# Minibinder mutants against the DNA ligase D 3'-phosphoesterase domain

The starting design was a 63-residue helical minibinder that laid its third helix across strands and loops of the target, a DNA ligase D 3'-phosphoesterase domain-containing protein. All structures and binding effects here came from model predictions, and experiments might show something different.

Target sequence: MARARFVVHEHAARRAGLHYDLRIEMDGVLKDWAFRKPPPIEPGVKRYGVQQEDHDLSWLDFEGEIKEGYGAGTMKIWDKGEYELLEMDKEKMVLRLYGSKLRGRYILLRFKDGWLFFKTGV

Starting design: MSPEQERLFREFERLVERAKREGYTEEIYRESRELVRRARASGMSEQLIAETMLMLAEYMPYQ

Backbone model:
């Protein structure tokens, strides 16, 4: 059972405004989703977000200022840890997260032109 | 951005303003799909498209 890494960045972007980037290590890159509000810590809340382009693994530990480009602004780690991929298909990823804030069973589910992210259990 | 991409971005901004007033209705969702399709056809980067969609996402009922 292989664990991979994840990070959630709180990103105060000058253009897009405050949002939260969920980044998970997969296939040598970070797969990336942006949400307007913090990822849910408890069941019963679903966040709608948009998938962004893959990021380099160096972002796993990044904090600081981004000077130029679409993501210009400041970035702070909101949570990080490991995860296990429990299930995956083209429409759904089921994850077990081992973060400081995000712990337990989570689903990323394709929905409309984006994704829903929510906790389903421990 | 090209002049076409600038026009599309302004259309998107107007759609965001409508969503702010009305909420993220099914009509606004359909219009956003059309705008995204046109944005891709114009060569707008996927990164910029995602950022504009994130602005609209603020008004989704799933928060």
């Amino acid at each position: 059972m292989a664990r991979a890494r994840f990070v959630v960045h709180e990103h105060a972007a000058r253009r897009a405004g405050l949002h939260y980037d969920l980044r998970i290590e997969m296939d040598g890159v970070l797969k990336d989703w942006a949400f307007r509000k913090p990822p849910p810590i408890e069941p019963g809340v679903k966040r709608y977000g948009v998938q962004q382009e893959d990021h380099d693994l160096s972002w796993l530990d990044f904090e600081g200022e981004i000077k130029e480009g679409y993501g210009a602004g400041t970035m702070k780690i909101w949570d990080k840890g490991e995860y296990e991929l429990l299930e995956m298909d083209k429409e759904k990823m089921v994850l077990r997260l081992y973060g400081s804030k995000l712990r337990g069973r989570y689903i990323l589910l394709r929905f409309k032109d984006g994704w829903l992210f929510f906790k389903t259990g421990v | 951005m090209s002049p076409e991409q600038e026009r599309l971005f302004r259309e998107f901004e107007r759609l965001v303003e409508r969503a702010k007033r009305e909420g993220y209705t099914e009509e606004i969702y359909r219009e956003s799909r059309e705008l995204v399709r046109r944005a891709r056809a114009s060569g707008m980067s996927e990164q910029l498209i995602a950022e504009t969609m994130l602005m609209l996402a603020e008004y989704m009922p799933y928060q």

On the binder's helix 3, Leu54 sat among the target's His19, Ala34, Phe35, Arg36 and Val50. From helix 2, Glu26 formed a salt bridge with target Lys112, and Tyr29 rested on target Lys112 and Asp113. The binder's C-terminal tail ran past target Lys46, Arg47 and Tyr48. Each mutant was made from the best design so far and compared with it.

1. Glu46Asp shortened a helix 3 residue that touched target Glu53, and Met60Leu changed a tail residue lying on target Tyr48. With both installed, the binder was predicted to be far inferior. It could not be placed reliably on the target, and the effects of the two mutations could not be separated.

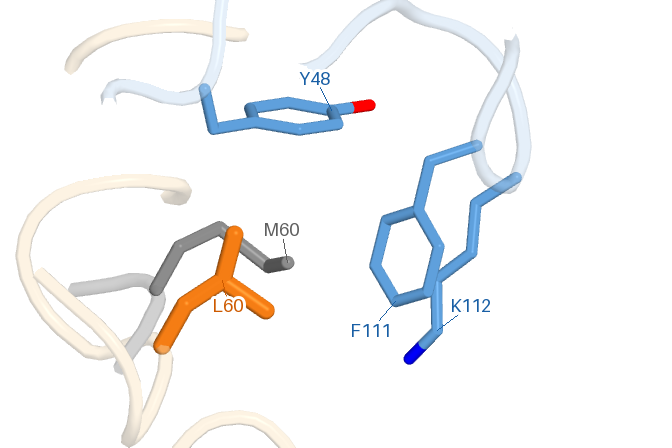
Met60Leu beside target Tyr48, Phe111 and Lys112, with the old side chain in gray, the new one in orange and target residues in blue. These views use one predicted model apiece and draw its polar contacts as dashes; only those that persist from model to model count as bonds in the text.

2. Gln63Lys replaced the terminal residue, which touched target Lys37 and made a backbone hydrogen bond to target Arg47. The computed verdict was detrimental. No dependable binding mode emerged, but an added positive charge may have been unwelcome among these basic residues.

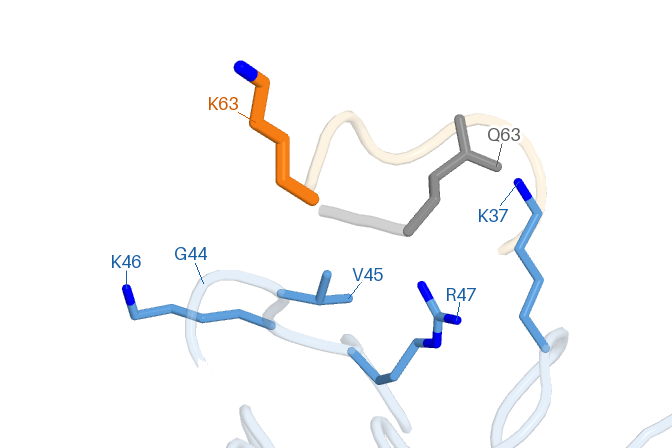
Gln63Lys, overlaid on the earlier design's pose, near target Lys37, Lys46 and Arg47.

3. Met55Arg changed a helix 3 residue that had no lasting contact with the target. Set against the best design so far, the mutant was a weaker binder in the prediction. Its placement was uncertain, and direct contacts did not explain the loss.

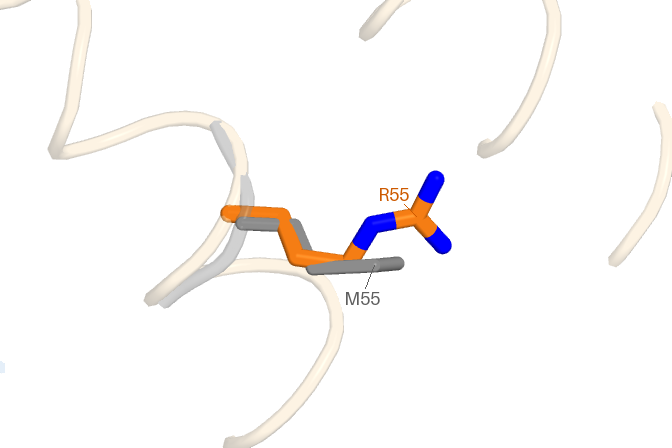
Met55Arg, with no target residue near enough to be drawn.

4. Ala57Arg put a long, charged side chain on helix 3 where a methyl group had met target Tyr48. Predicted binding strength was far lower. The binder found no clear seat, probably because arginine needed more room than the target's strands allowed.

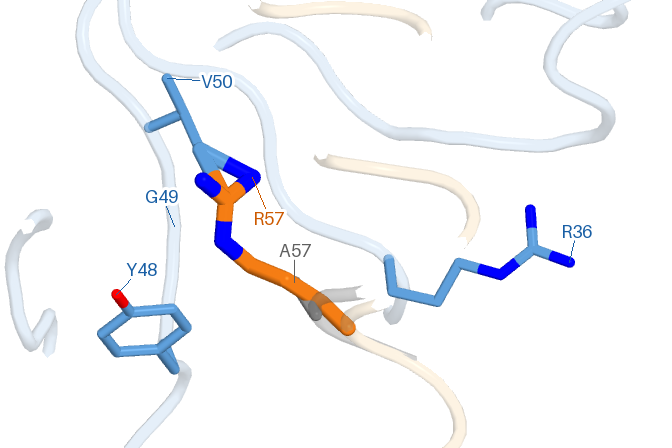
Ala57Arg with target Arg36, Tyr48, Gly49 and Val50.

5. Arg33Leu replaced the helix 2 arginine that leaned on target Asp113. Once it was introduced, modelled binding became weaker. The complex was poorly defined, though a nonpolar leucine was plausibly a poor neighbour for the aspartate's carboxylate.

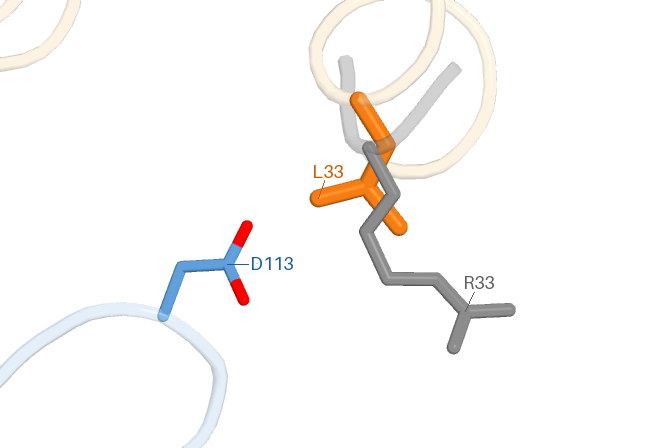
Arg33Leu next to target Asp113.

6. Glu58Phe removed a helix 3 salt bridge to target Arg36, while Met60Tyr enlarged the tail residue on target Tyr48. With both rings installed, the binder was expected to be much inferior. No trustworthy contacts remained to inspect. The lost charge pair, the added bulk or both could have been responsible.

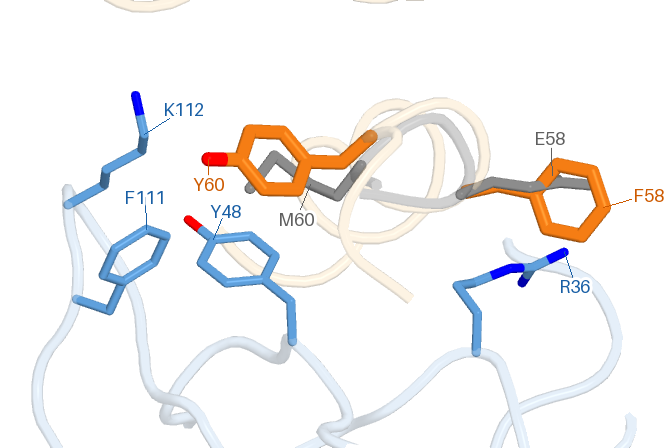
Met60Tyr and Glu58Phe with target Arg36, Tyr48, Phe111 and Lys112.

7. Gln47Met altered a helix 3 residue against target Tyr70, and Tyr62Phe took the hydroxyl off a tail ring touching target Lys46, Phe111 and Leu116. The prediction judged the pair detrimental. The binder's position was unresolved, leaving no structural explanation.

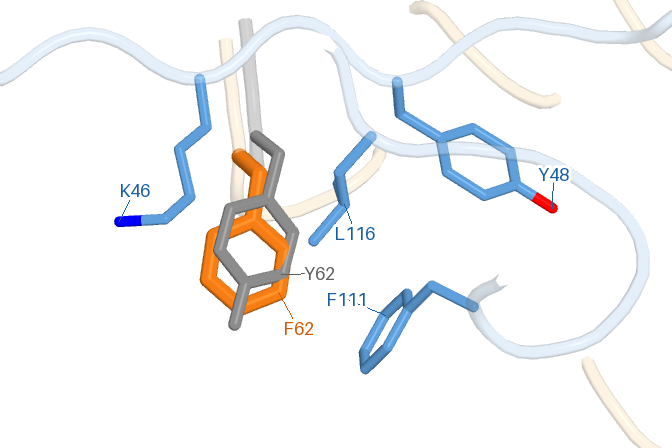
Tyr62Phe among target Lys46, Tyr48, Phe111 and Leu116.

8. Met55Arg, at a position without a steady target partner, was combined with Glu58Asp, which shortened the acid paired with target Arg36. This mutant was modelled as a weaker binder than the best design so far. It had no reliable placement. Met55Arg had been unfavourable alone, so the loss could not be pinned on the aspartate.

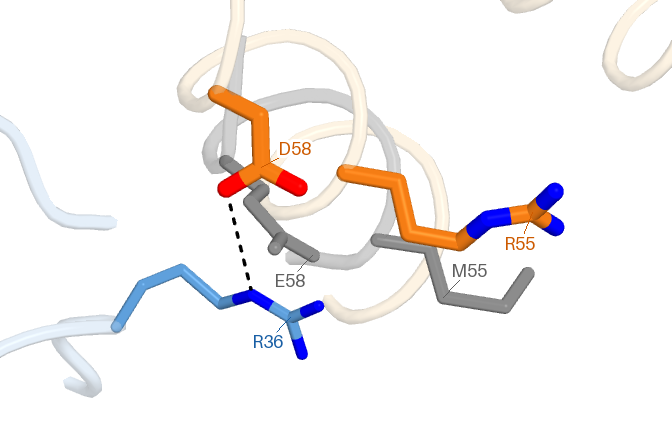
Glu58Asp and Met55Arg, shown with target Arg36.

9. Leu48Ala trimmed a helix 3 residue resting on target Tyr70, and Gln63Glu added an acidic side chain where glutamine had met target Lys37 and Arg47. Computed binding strength was lower. The bound arrangement was uncertain. Reduced packing on the tyrosine may have contributed, but the alanine was never tested alone.

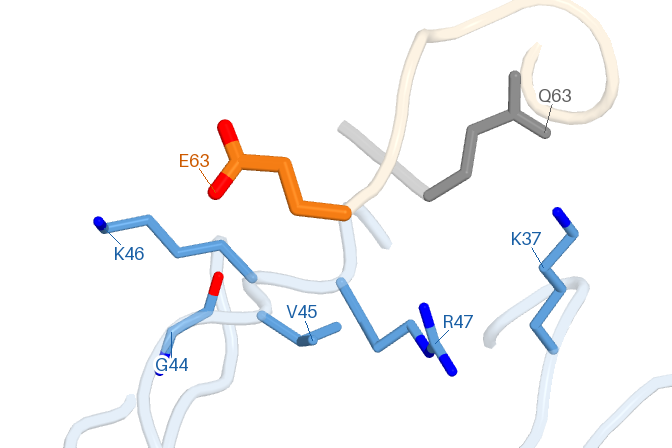
Gln63Glu, superimposed on the earlier design's pose, near target Lys37, Lys46 and Arg47.

10. Met53His changed a helix 3 residue that only grazed target Val50 and Asp113. With histidine introduced, the design became a weaker predicted binder. It settled into no convincing position. A rigid, polar ring may have suited the valine less than flexible methionine did.

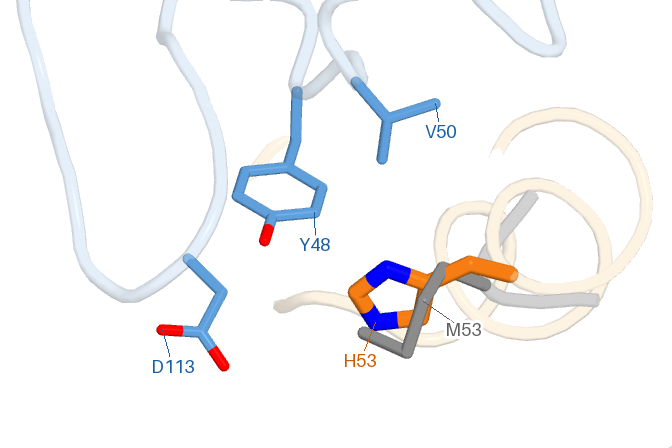
Met53His near target Tyr48, Val50 and Asp113.

11. Gln63Glu was made alone, at the terminal contact with target Lys37 and Arg47. With it installed, the binder was predicted to be inferior. Its contacts could not be assigned with confidence. Since lysine had also lost ground here, neutral glutamine seemed to fit better than either charge, despite the basic surroundings.

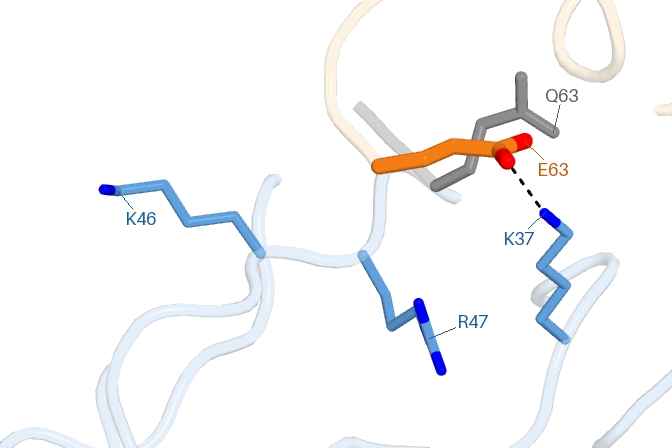
Gln63Glu with target Lys37, Lys46 and Arg47.

12. Ser2Thr changed a residue near the N-terminus with no persistent target contact, and Glu51His replaced a helix 3 residue touching target Ala16 and Tyr70. The computed verdict was inconsequential, and the starting design was retained. Thr2 still had no steady partner, while His51 kept both contacts and hydrogen-bonded to target Tyr70. An extra hydrogen bond evidently did not guarantee a gain.

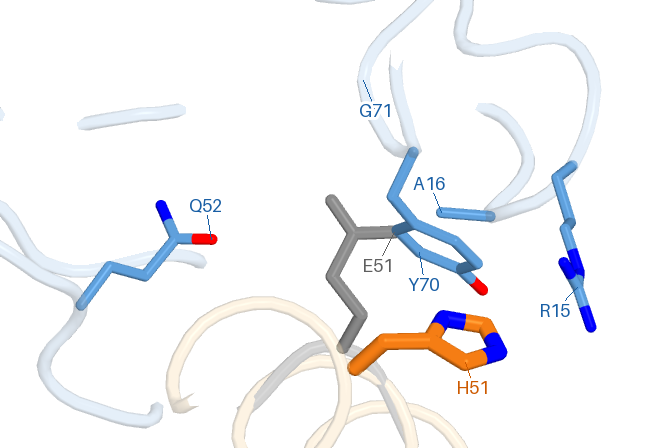
Glu51His with target Arg15, Ala16, Gln52 and Tyr70.

13. Ser45Phe enlarged a residue in the loop before helix 3 that lightly brushed target Tyr70. Against the best design so far, this was a weaker binder in the model. No well-defined complex formed, possibly because the ring crowded the target's loop or disturbed the start of the helix.

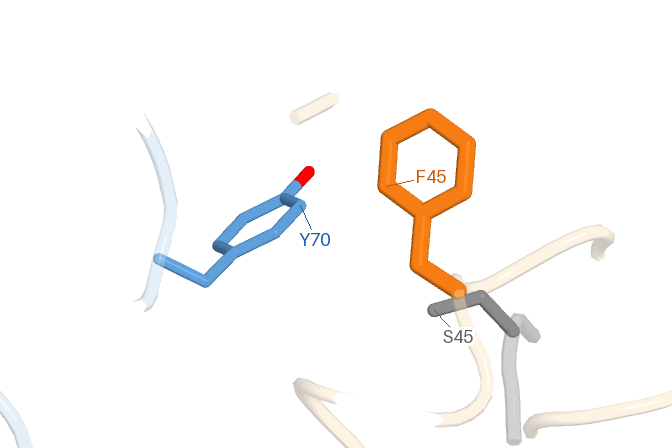
Ser45Phe beside target Tyr70.

14. Arg33His changed the binder residue against target Asp113, and Ala57Gly removed the methyl group on target Tyr48. Predicted binding strength was far higher, and this became the best design so far. His33 hydrogen-bonded to target Asp113, while Gly57 only skimmed Tyr48. Binder Ala50 and Met53 now pressed on target Val50, and binder Glu51 hydrogen-bonded to target Tyr70. Binder Glu46 left target Glu53, and binder Leu54 left target His19 and Phe35. Glycine may have let the helix reseat while histidine secured the neighbouring target loop, but neither mutation was isolated.

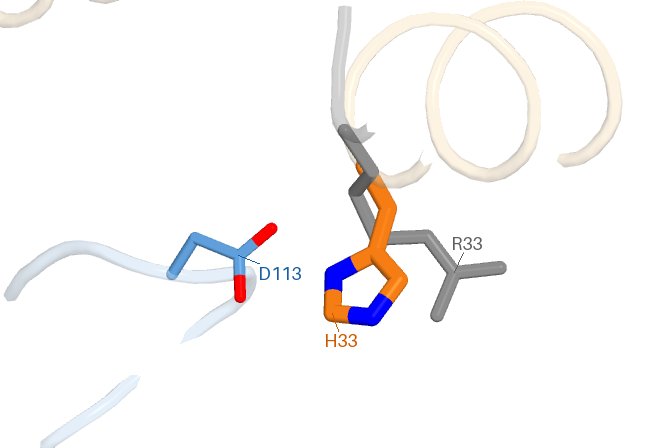
Arg33His next to target Asp113.

15. Gln47Met, alone on this new background, replaced the amide lying against target Tyr70. Once it was introduced, modelled binding became tighter, and the mutation was kept. Met47 stayed on the tyrosine, whose ring probably suited a nonpolar side chain. Binder Leu54 gained contact with target Tyr48, and binder Tyr62 and Gln63 formed hydrogen bonds to the backbone of target Lys46.

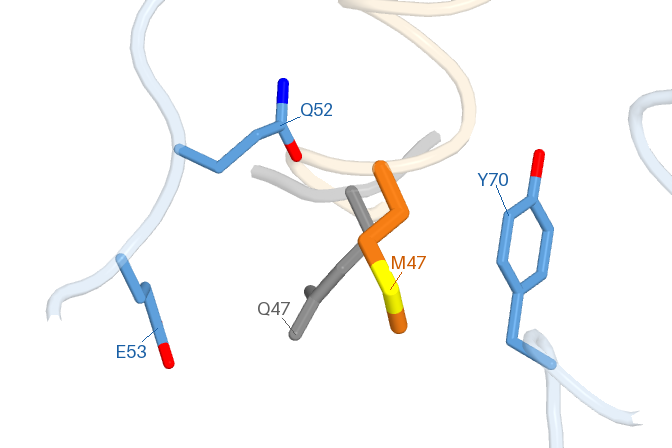
Gln47Met with target Gln52, Glu53 and Tyr70.

16. Glu58Asp shortened the acid bridging to target Arg36, and Tyr62Phe changed the residue that lay on target Phe111 and Leu116 and shared a backbone hydrogen bond with target Lys46. With both installed, the binder was predicted to be superior, and both were carried forward. Asp58 preserved the salt bridge, and Phe62 nestled against Lys46, Phe111 and Leu116 without the backbone bond. Binder Glu51 lost contact with target Ala16, binder Met60 left target Lys112, and binder Gln63 lost its bond to Lys46, so the contacts did not readily explain the gain. Both mutations had appeared in unfavourable pairs earlier, suggesting that partners or background mattered.

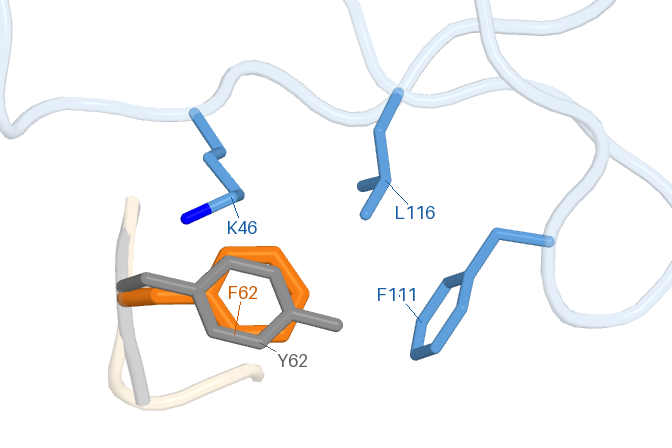
Tyr62Phe among target Lys46, Phe111 and Leu116.

17. His33Asn replaced the ring that touched and hydrogen-bonded to target Asp113. Met47Tyr changed the residue that rested on target Tyr70 and by now also made a backbone hydrogen bond to it. The computed verdict was strongly detrimental, and the pair was dropped. Asn33 scarcely reached Asp113, whereas Tyr47 kept its hold on Tyr70, touched target Gln52 and hydrogen-bonded to target Glu53. The loosened grip on Asp113 seemed the likelier cause, although a cost from the tyrosine could not be excluded.

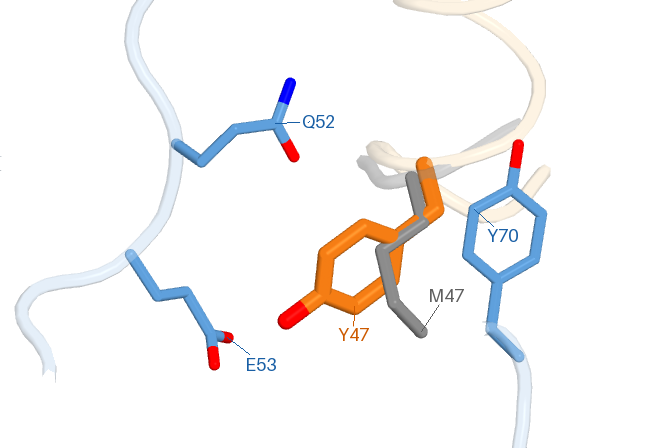
Met47Tyr with target Gln52, Glu53 and Tyr70.

The best design overall was mutant 16, which carried Arg33His, Gln47Met, Ala57Gly, Glu58Asp and Tyr62Phe. It was predicted to bind far better than the starting design, with a confidently modelled interface.

Final design: MSPEQERLFREFERLVERAKREGYTEEIYRESHELVRRARASGMSEMLIAETMLMLGDYMPFQ

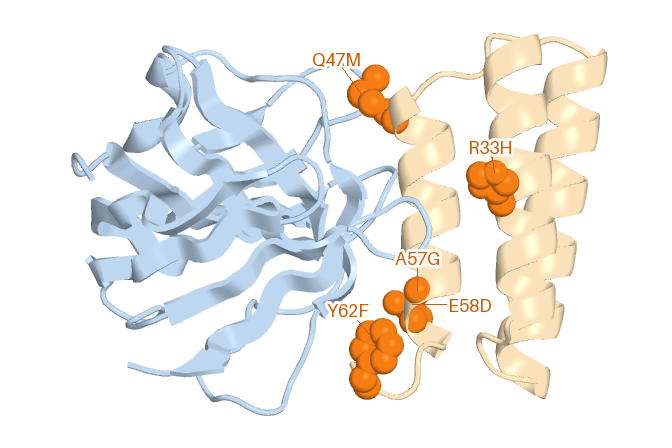
The whole final complex, with the target in pale blue, the binder in pale orange and the side chains that differ from the start as orange spheres.

The predictions favoured a binder with a nonpolar helix face on the target's strands: Ala50 and Met53 on target Val50, Leu54 spanning target Ala34, Arg36 and Tyr48 through Val50, and a very small residue at binder position 57. Further nonpolar packing came from binder Met47 on target Tyr70, Met60 on target Tyr48 and Phe111, and the ring of Phe62 on target Lys46, Phe111 and Leu116.

Around this core, the favoured design paired the acids Glu26, Glu51 and Asp58 with target Lys112, Arg15 and Arg36, respectively. Its His33 reached target Asp113 with a hydrogen bond, and its neutral Gln63 bonded to the backbone of target Tyr48. Single mutants of the starting design argued against arginine at binder positions 55 and especially 57, leucine at 33, phenylalanine at 45, histidine at 53 and either charge at 63. Asparagine at 33 and loss of the acid at 58 also looked best avoided, though that evidence came only from paired mutations.